# Editing a nanobody against antitermination protein Q

Target, the putative antitermination protein Q of Escherichia coli: MRDIQMVLERWGAWAASGNTGVDYSPIAAGFKGLLPSTAKPRPACSDDDGLIIENCLTRLKKKKPDEYSLLVAHYLLRISKRQIARTRKKSEKAIRIEMQIAEGFIDGCLSMLGVRLEMDDWLPKKVKND

Starting nanobody, numbered sequentially along the chain: QVQLVESGGGLVQAGGSLRLSCAASGRTSNIKSMGWFRQAPGKEREFVAVVEVRTGGTDYAHSVKGRFTISRDNAKNTVYLQMNSLKPEDTAVYYCAVRVLESRSSYTDYWGQGTQVTVSS

This is the structural model for those sequences.
């Protein structure tokens, strides 16, 4: 079973390099002053994997734009769920649930496409009750 | 095109430590990632750790996070795995692997021969 959180972490590292052609600045403006000044480096996905994931994210953006902005804020901009909750005046539990819904949407898109990602061999298997 | 030589395996008691090394040679200029995998008897090979060459970014399997540390010596094209607080379930053949960029969007993975790590209880 694919660990969608690690997939999105690899996507976020790739997207932060600026190679996506997508303008994330409207979402970043909503978190001005909260962006980390330094962040630990993460492995990036390949261009091919990144483009597949971006296609899924585009579908989410059209249907659930608030959930899309949660994924960008957390995985690309590296804003903690606590900071997102504070900004949106919601509990951290509510943000975790909304994040899981957004993650499930992307995981569902990838399952529907039936593609194997290049990163899949270099990801850990999902741990039960993780 | 890329040859990998692992070393540092052996027998150790639970709670002990080992450091694995892997030297890459050959056409090493396009290595994107270096990593460690392991295979216990009767199980599939599993991911353990990775370091991305360009950024130094690292990632780990959940089962080893906090106990294992991957690192790299750029000058020698050598990757290391420091394994601390070893448990019997860490017993496996450990494989070094590299991911090489072959073209704009295609990768080839190269694998070492493996080194045995045995953790006795």
């Amino acid at each position: 079973m694919r660990d969608i959180q690690m997939v999105l972490e690899r996507w976020g590292a790739w997207a932060a390099s600026g190679n996506t052609g997508v303008d994330y600045s409207p979402i970043a403006a909503g978190f001005k002053g909260l962006l980390p000044s330094t962040a630990k480096p993460r492995p990036a996905c390949s261009d091919d994997d990144g483009l597949i994931i971006e296609n899924c994210l585009t579908r989410l953006k059209k249907k659930k734009p608030d959930e899309y902005s949660l994924l960008v804020a957390h995985y690309l901009l590296r804003i903690s769920k606590r900071q997102i909750a504070r900004t949106r005046k919601k509990s951290e539990k509510a943000i975790r649930i909304e994040m899981q819904i957004a993650e499930g949407f992307i995981d569902g898109c990838l399952s529907m496409l039936g593609v194997r990602l290049e990163m899949d061999d270099w990801l850990p298997k999902k741990v039960k009750n993780d | 095109q890329v040859q990998l030589v692992e070393s540092g395996g052996g027998l150790v008691q639970a709670g002990g430590s080992l450091r694995l090394s892997c030297a890459a040679s050959g056409r090493t200029s396009n290595i994107k990632s270096m990593g460690w995998f392991r295979q216990a008897p009767g199980k599939e090979r599993e991911f353990v750790a990775v370091v991305e060459v360009r950024t130094g970014g690292t990632d780990y399997a959940h089962s080893v996070k906090g106990r294992f540390t991957i690192s790299r010596d750029n000058a020698k094209n050598t990757v290391y795995l420091q394994m601390n607080s070893l448990k019997p379930e860490d017993t496996a053949v450990y494989y070094c692997a590299v991911r090489v960029l072959e073209s704009r969007s295609s990768y080839t993975d190269y694998w070492g021969q493996g080194t045995q790590v045995t953790v006795s209880s």

All structures and binding outcomes described here were computed, not measured.

## S to H at position 105

The binder's S105, in CDR3, only grazed the target's D48 and E118. Histidine there yielded a binder predicted to grip the target more firmly than the starting design. H105 hydrogen-bonded to D48, probably thanks to its longer reach, although the binder's H62 lost contact with the target's V127. This mutant became the incumbent.

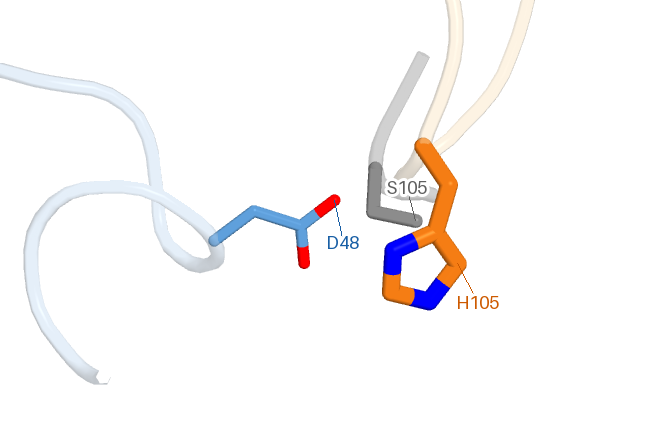
S to H at position 105 beside target D48, with the old side chain gray, the new one orange and target residues blue. The close-ups each come from a single predicted structure, whose polar contacts are dashed; a bond that most other predictions lack is treated as absent in the text.

## A to L at position 97

A97, at the base of CDR3, rested against the target's W122. The predicted effect of leucine on binding was severely detrimental. The mutant could not be placed reliably on the target, which suggested that the tryptophan left little room for a larger neighbor.

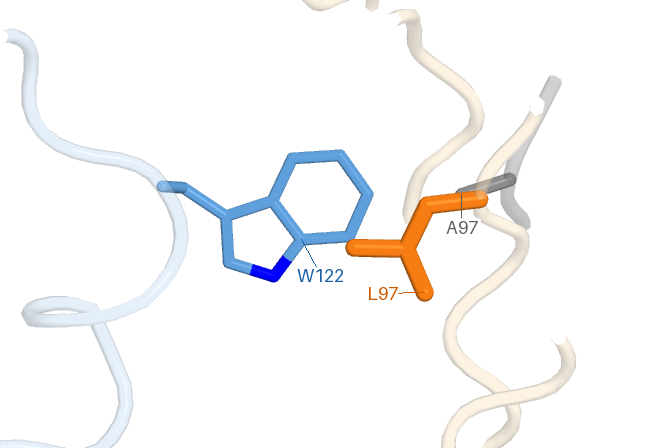
A to L at position 97, with target W122.

## G to P at position 56

G56, in CDR2, brushed the target's P41. With proline, the binder was expected to bind far less avidly than the incumbent. No convincing complex emerged, perhaps because the loop needed a backbone conformation open to glycine but closed to proline.

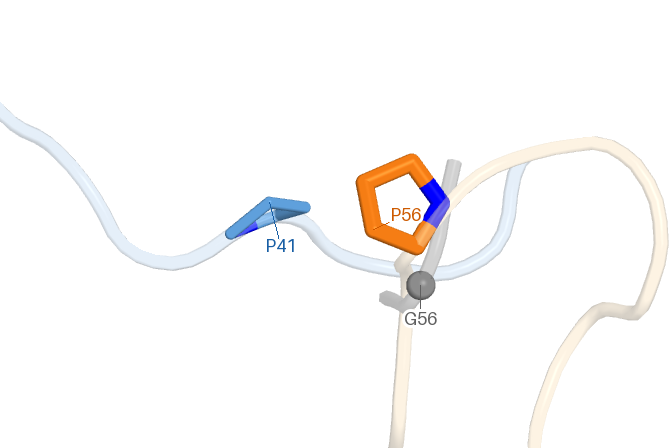
G to P at position 56, with target P41.

## Y to T at position 107

Y107, in CDR3, lay against the target's E118. Threonine was expected to leave affinity essentially intact. It scarcely reached E118, so the ring's contact apparently contributed little. The incumbent kept its tyrosine.

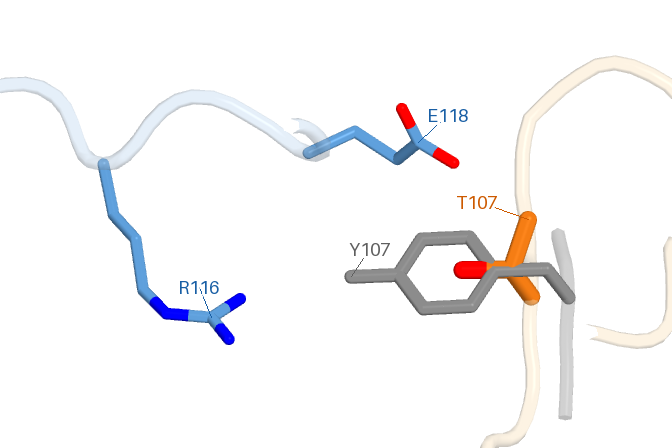
Y to T at position 107, with target R116 and E118.

## G to M at position 35

G35, in CDR1, sat at the edge of contact with the target's W122. Methionine gave a binder predicted to grip much less firmly than the incumbent. Its placement was uncertain; the new side chain probably filled space that the tryptophan needed.

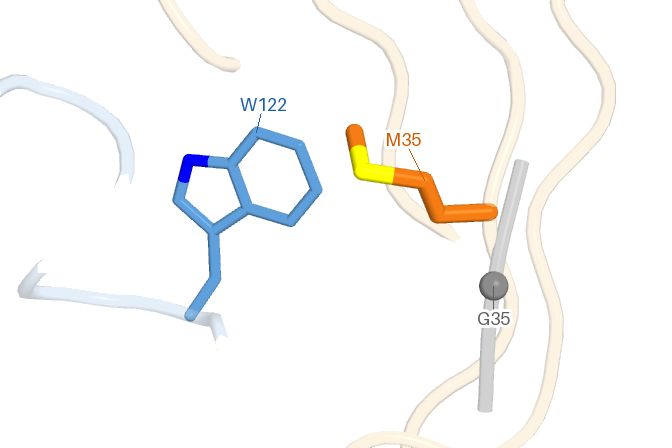
G to M at position 35, with target W122.

## S to R at position 33

S33, also in CDR1, leaned on the target's W122. The computed effect of arginine was strongly detrimental, and no dependable binding mode remained. A long, positive side chain here would have approached the target's R10, making repulsion, perhaps with crowding, a plausible cause.

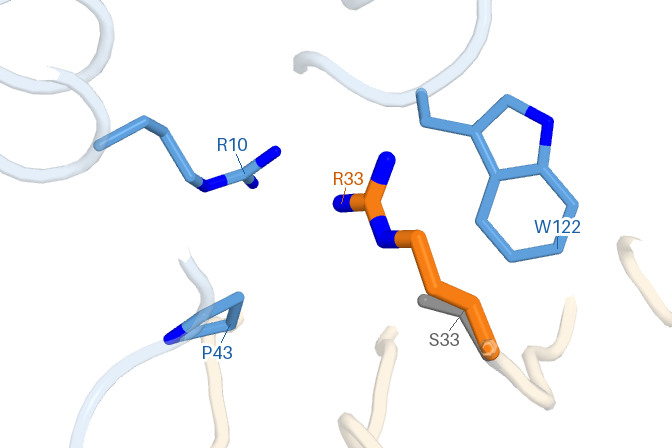
S to R at position 33, laid onto the earlier design's pose, with target R10, P43 and W122.

## V to F at position 98

V98, in CDR3, made only glancing contact with the target's W122. The phenylalanine mutant was predicted to bind about as avidly as the incumbent and was not retained. F98 was just as marginal to the interface, presumably because its side chain pointed away from the tryptophan.

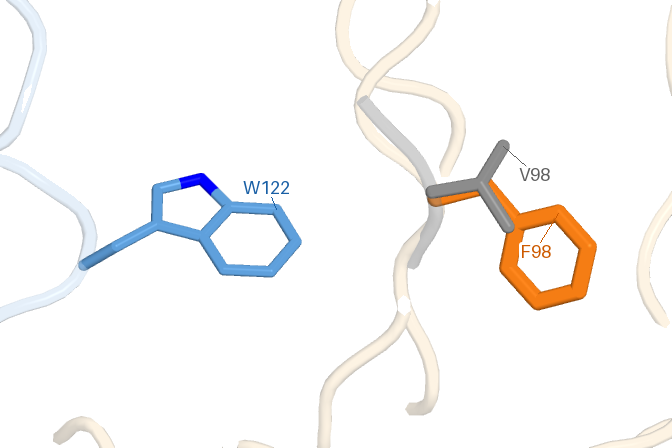
V to F at position 98, with target W122.

## T to V at position 55

T55, in CDR2, skimmed the target's P41 and R42. Valine was expected to lower affinity sharply. V55 still brushed P41 but no longer R42, a change too small to explain the result. The lost hydroxyl may have helped shape the loop.

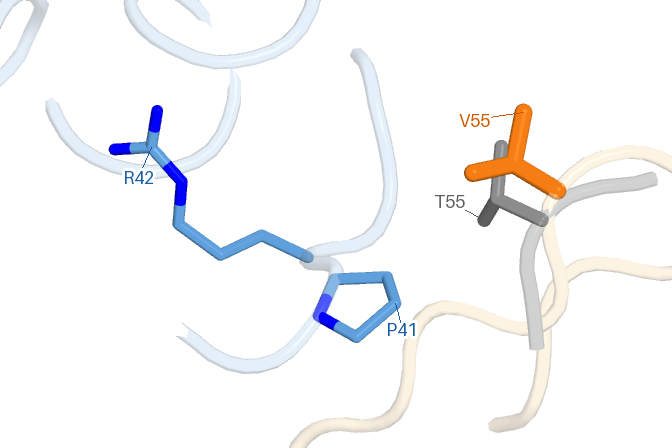
T to V at position 55, with target P41 and R42.

## D to Q at position 59

D59, in CDR2, contacted the target's M6 and P43 and formed a salt bridge with its R10. Glutamine yielded a binder predicted to hold the target more firmly, and this became the incumbent, with H105 retained.

Q59 nestled against M6, R10 and P43 and hydrogen-bonded to E9, R10 and the M6 backbone. An amide both donates and accepts hydrogen bonds, so it probably suited this helix, with its adjacent acid and base, better than a carboxylate did.

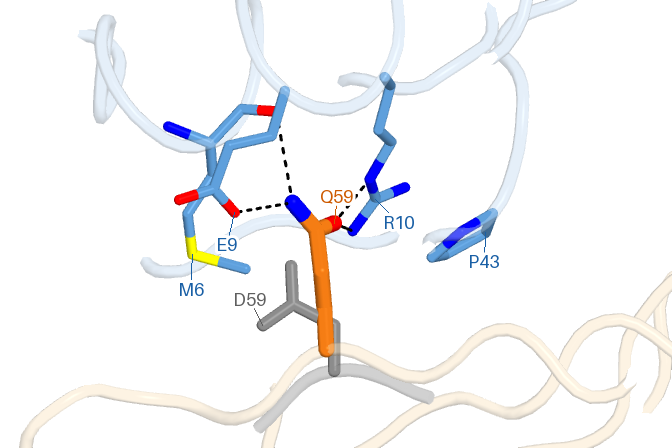
D to Q at position 59, with target M6, E9, R10 and P43.

## R to N at position 99

R99, in CDR3, hydrogen-bonded to the backbone of the target's E118 and lay against its W122. The modelled effect of asparagine was highly detrimental. The binder shifted, N99 merely grazed the target's N55, and the binder's S33 came away from W122. Asparagine was probably too short to do either of arginine's jobs.

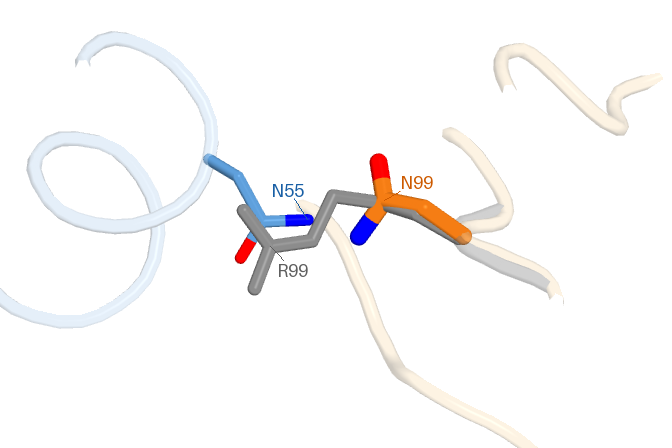
R to N at position 99, the old binder laid onto the new pose, with target N55.

## G to R at position 57

G57, in CDR2, lightly touched the target's P41, R42 and P43. With arginine, the binder was predicted to bind much less avidly than the incumbent. No clear pose was found, possibly because the two loops ran too close to admit a large side chain.

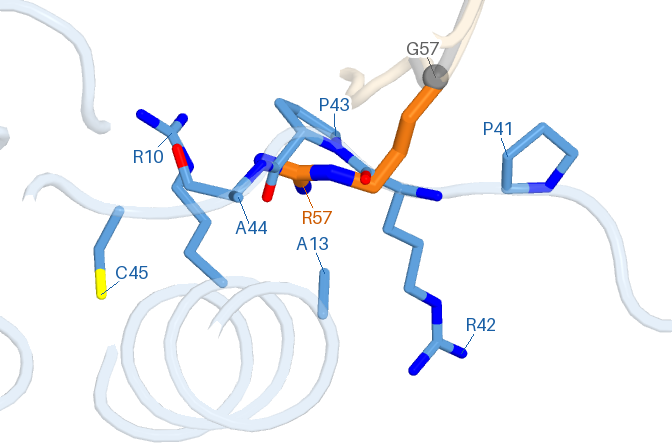
G to R at position 57, laid onto the earlier design's pose, with target R10, A13 and P41 through C45.

## R to L at position 99

Leucine replaced the binder's R99, which the incumbent still used to contact the target's W122 and E118 backbone. The edit was expected to lower affinity steeply, and the complex became ill-defined. Like asparagine, leucine lacked arginine's reach and charge, and a hydrophobic surface evidently could not make up for them.

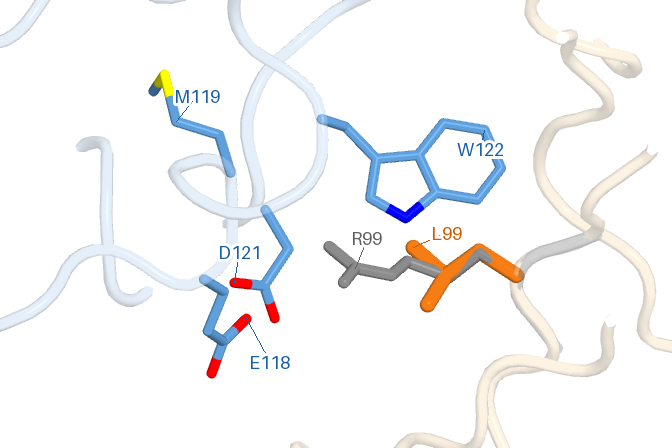
R to L at position 99, laid onto the earlier design's pose, with target E118, M119, D121 and W122.

## E to Y at position 52

E52, in CDR2, rested on the target's P43 and hydrogen-bonded to its A44 backbone. Tyrosine produced a binder predicted to grip far less firmly than the incumbent. It had no trustworthy placement; the bulky ring probably sacrificed the hydrogen bond and crowded the target's loop.

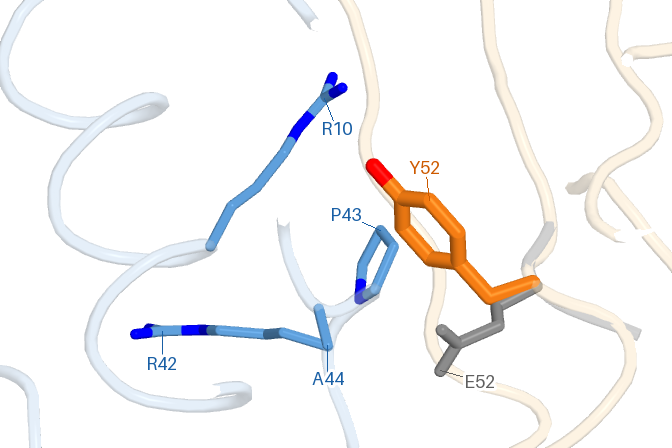
E to Y at position 52, laid onto the earlier design's pose, with target R10, R42, P43 and A44.

## G to N at position 57

Asparagine replaced the binder's G57, in faint contact with the target's P41 through P43. Its predicted effect was severely detrimental, again leaving the pose unresolved. Since a modest neutral residue fared as poorly as arginine, the position likely needed glycine's small size or backbone freedom.

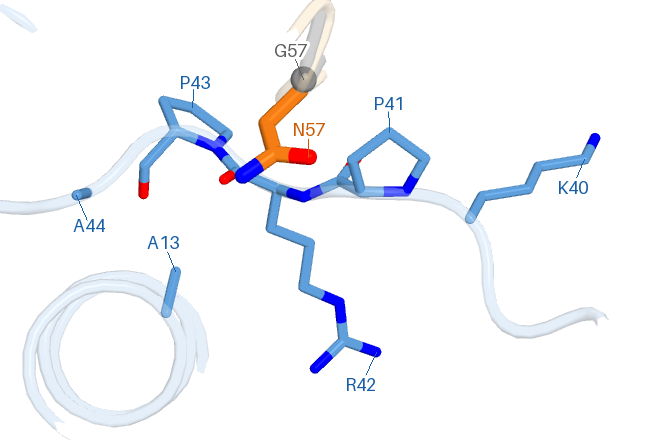
G to N at position 57, laid onto the earlier design's pose, with target A13 and K40 through A44.

## T to I at position 58

T58, in CDR2, made a backbone-to-backbone hydrogen bond with the target's P41. The isoleucine mutant was expected to bind roughly as avidly as the incumbent. The bond survived, as one might expect of a contact that used no side-chain atoms. Threonine stayed in the incumbent.

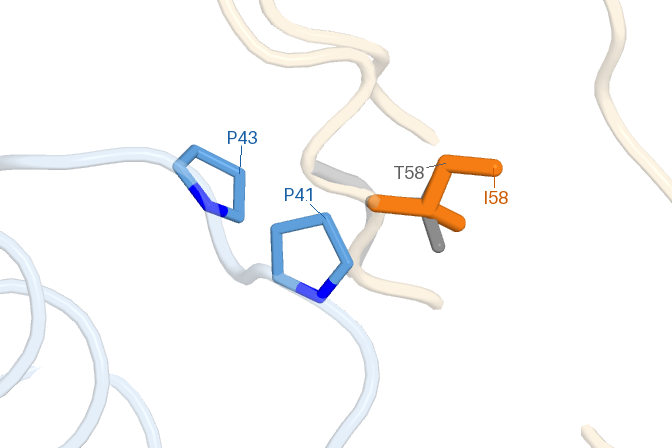
T to I at position 58, with target P41 and P43.

## S to E at position 33

Glutamate replaced the binder's S33, which still lay against the target's W122. The edit was expected to raise affinity and was kept. E33 preserved the W122 contact and formed a salt bridge with the target's R10. Given the arginine mutant's result, charge probably mattered here more than length.

Elsewhere, the binder's K32 came near the like-charged R10, Q59 stopped packing against R10 while still hydrogen-bonding to it, and the binder's E44 lost its salt bridge to the target's K125. The new pairing apparently outweighed these costs.

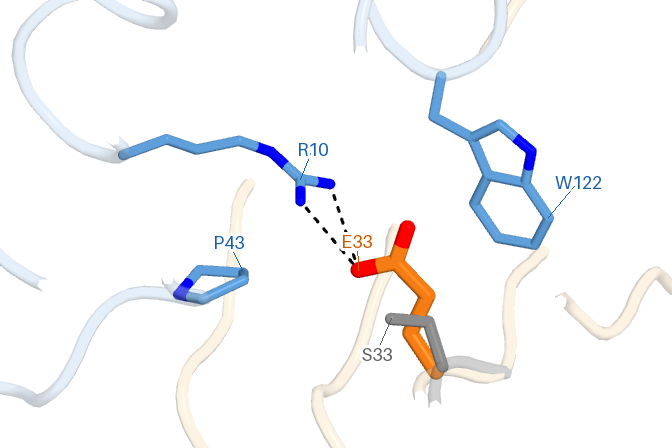
S to E at position 33, with target R10, P43 and W122.

## The final design

The best design overall combined S to H at position 105, D to Q at position 59 and S to E at position 33. It was predicted to bind far more strongly than the starting nanobody, through a confidently modelled interface.

Final sequence: QVQLVESGGGLVQAGGSLRLSCAASGRTSNIKEMGWFRQAPGKEREFVAVVEVRTGGTQYAHSVKGRFTISRDNAKNTVYLQMNSLKPEDTAVYYCAVRVLESRHSYTDYWGQGTQVTVSS

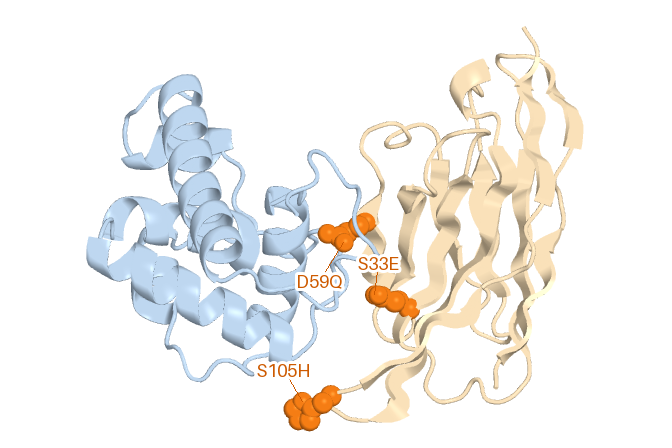
The whole final complex, with the target pale blue, the binder pale orange and side chains that differ from the start as orange spheres.

## What the target wanted

The predictions favored a close-fitting pocket for the target's W122, lined by the binder's E33, F37, F47, V50, A97, R99 and D109, although F37, F47, V50 and D109 were never varied. They favored small residues at 35 and 97, and arginine at 99 to reach the target's E118 backbone.

Each predicted gain came with a new polar contact: an acid at binder position 33 for the target's R10, an amide at 59 for its M6, E9 and R10, and histidine at 105 for its D48. Along the target's P41 to A44 loop, the models preferred the binder's original E52, T55, G56 and G57.

The edits to avoid, on these predictions, were added bulk at 35, 52 or 97, arginine at 33, a shorter neutral residue at 99, valine at 55, and replacement of the glycines at 56 and 57. Positions 58, 98 and 107 each tolerated the one substitution tried, without predicted gain.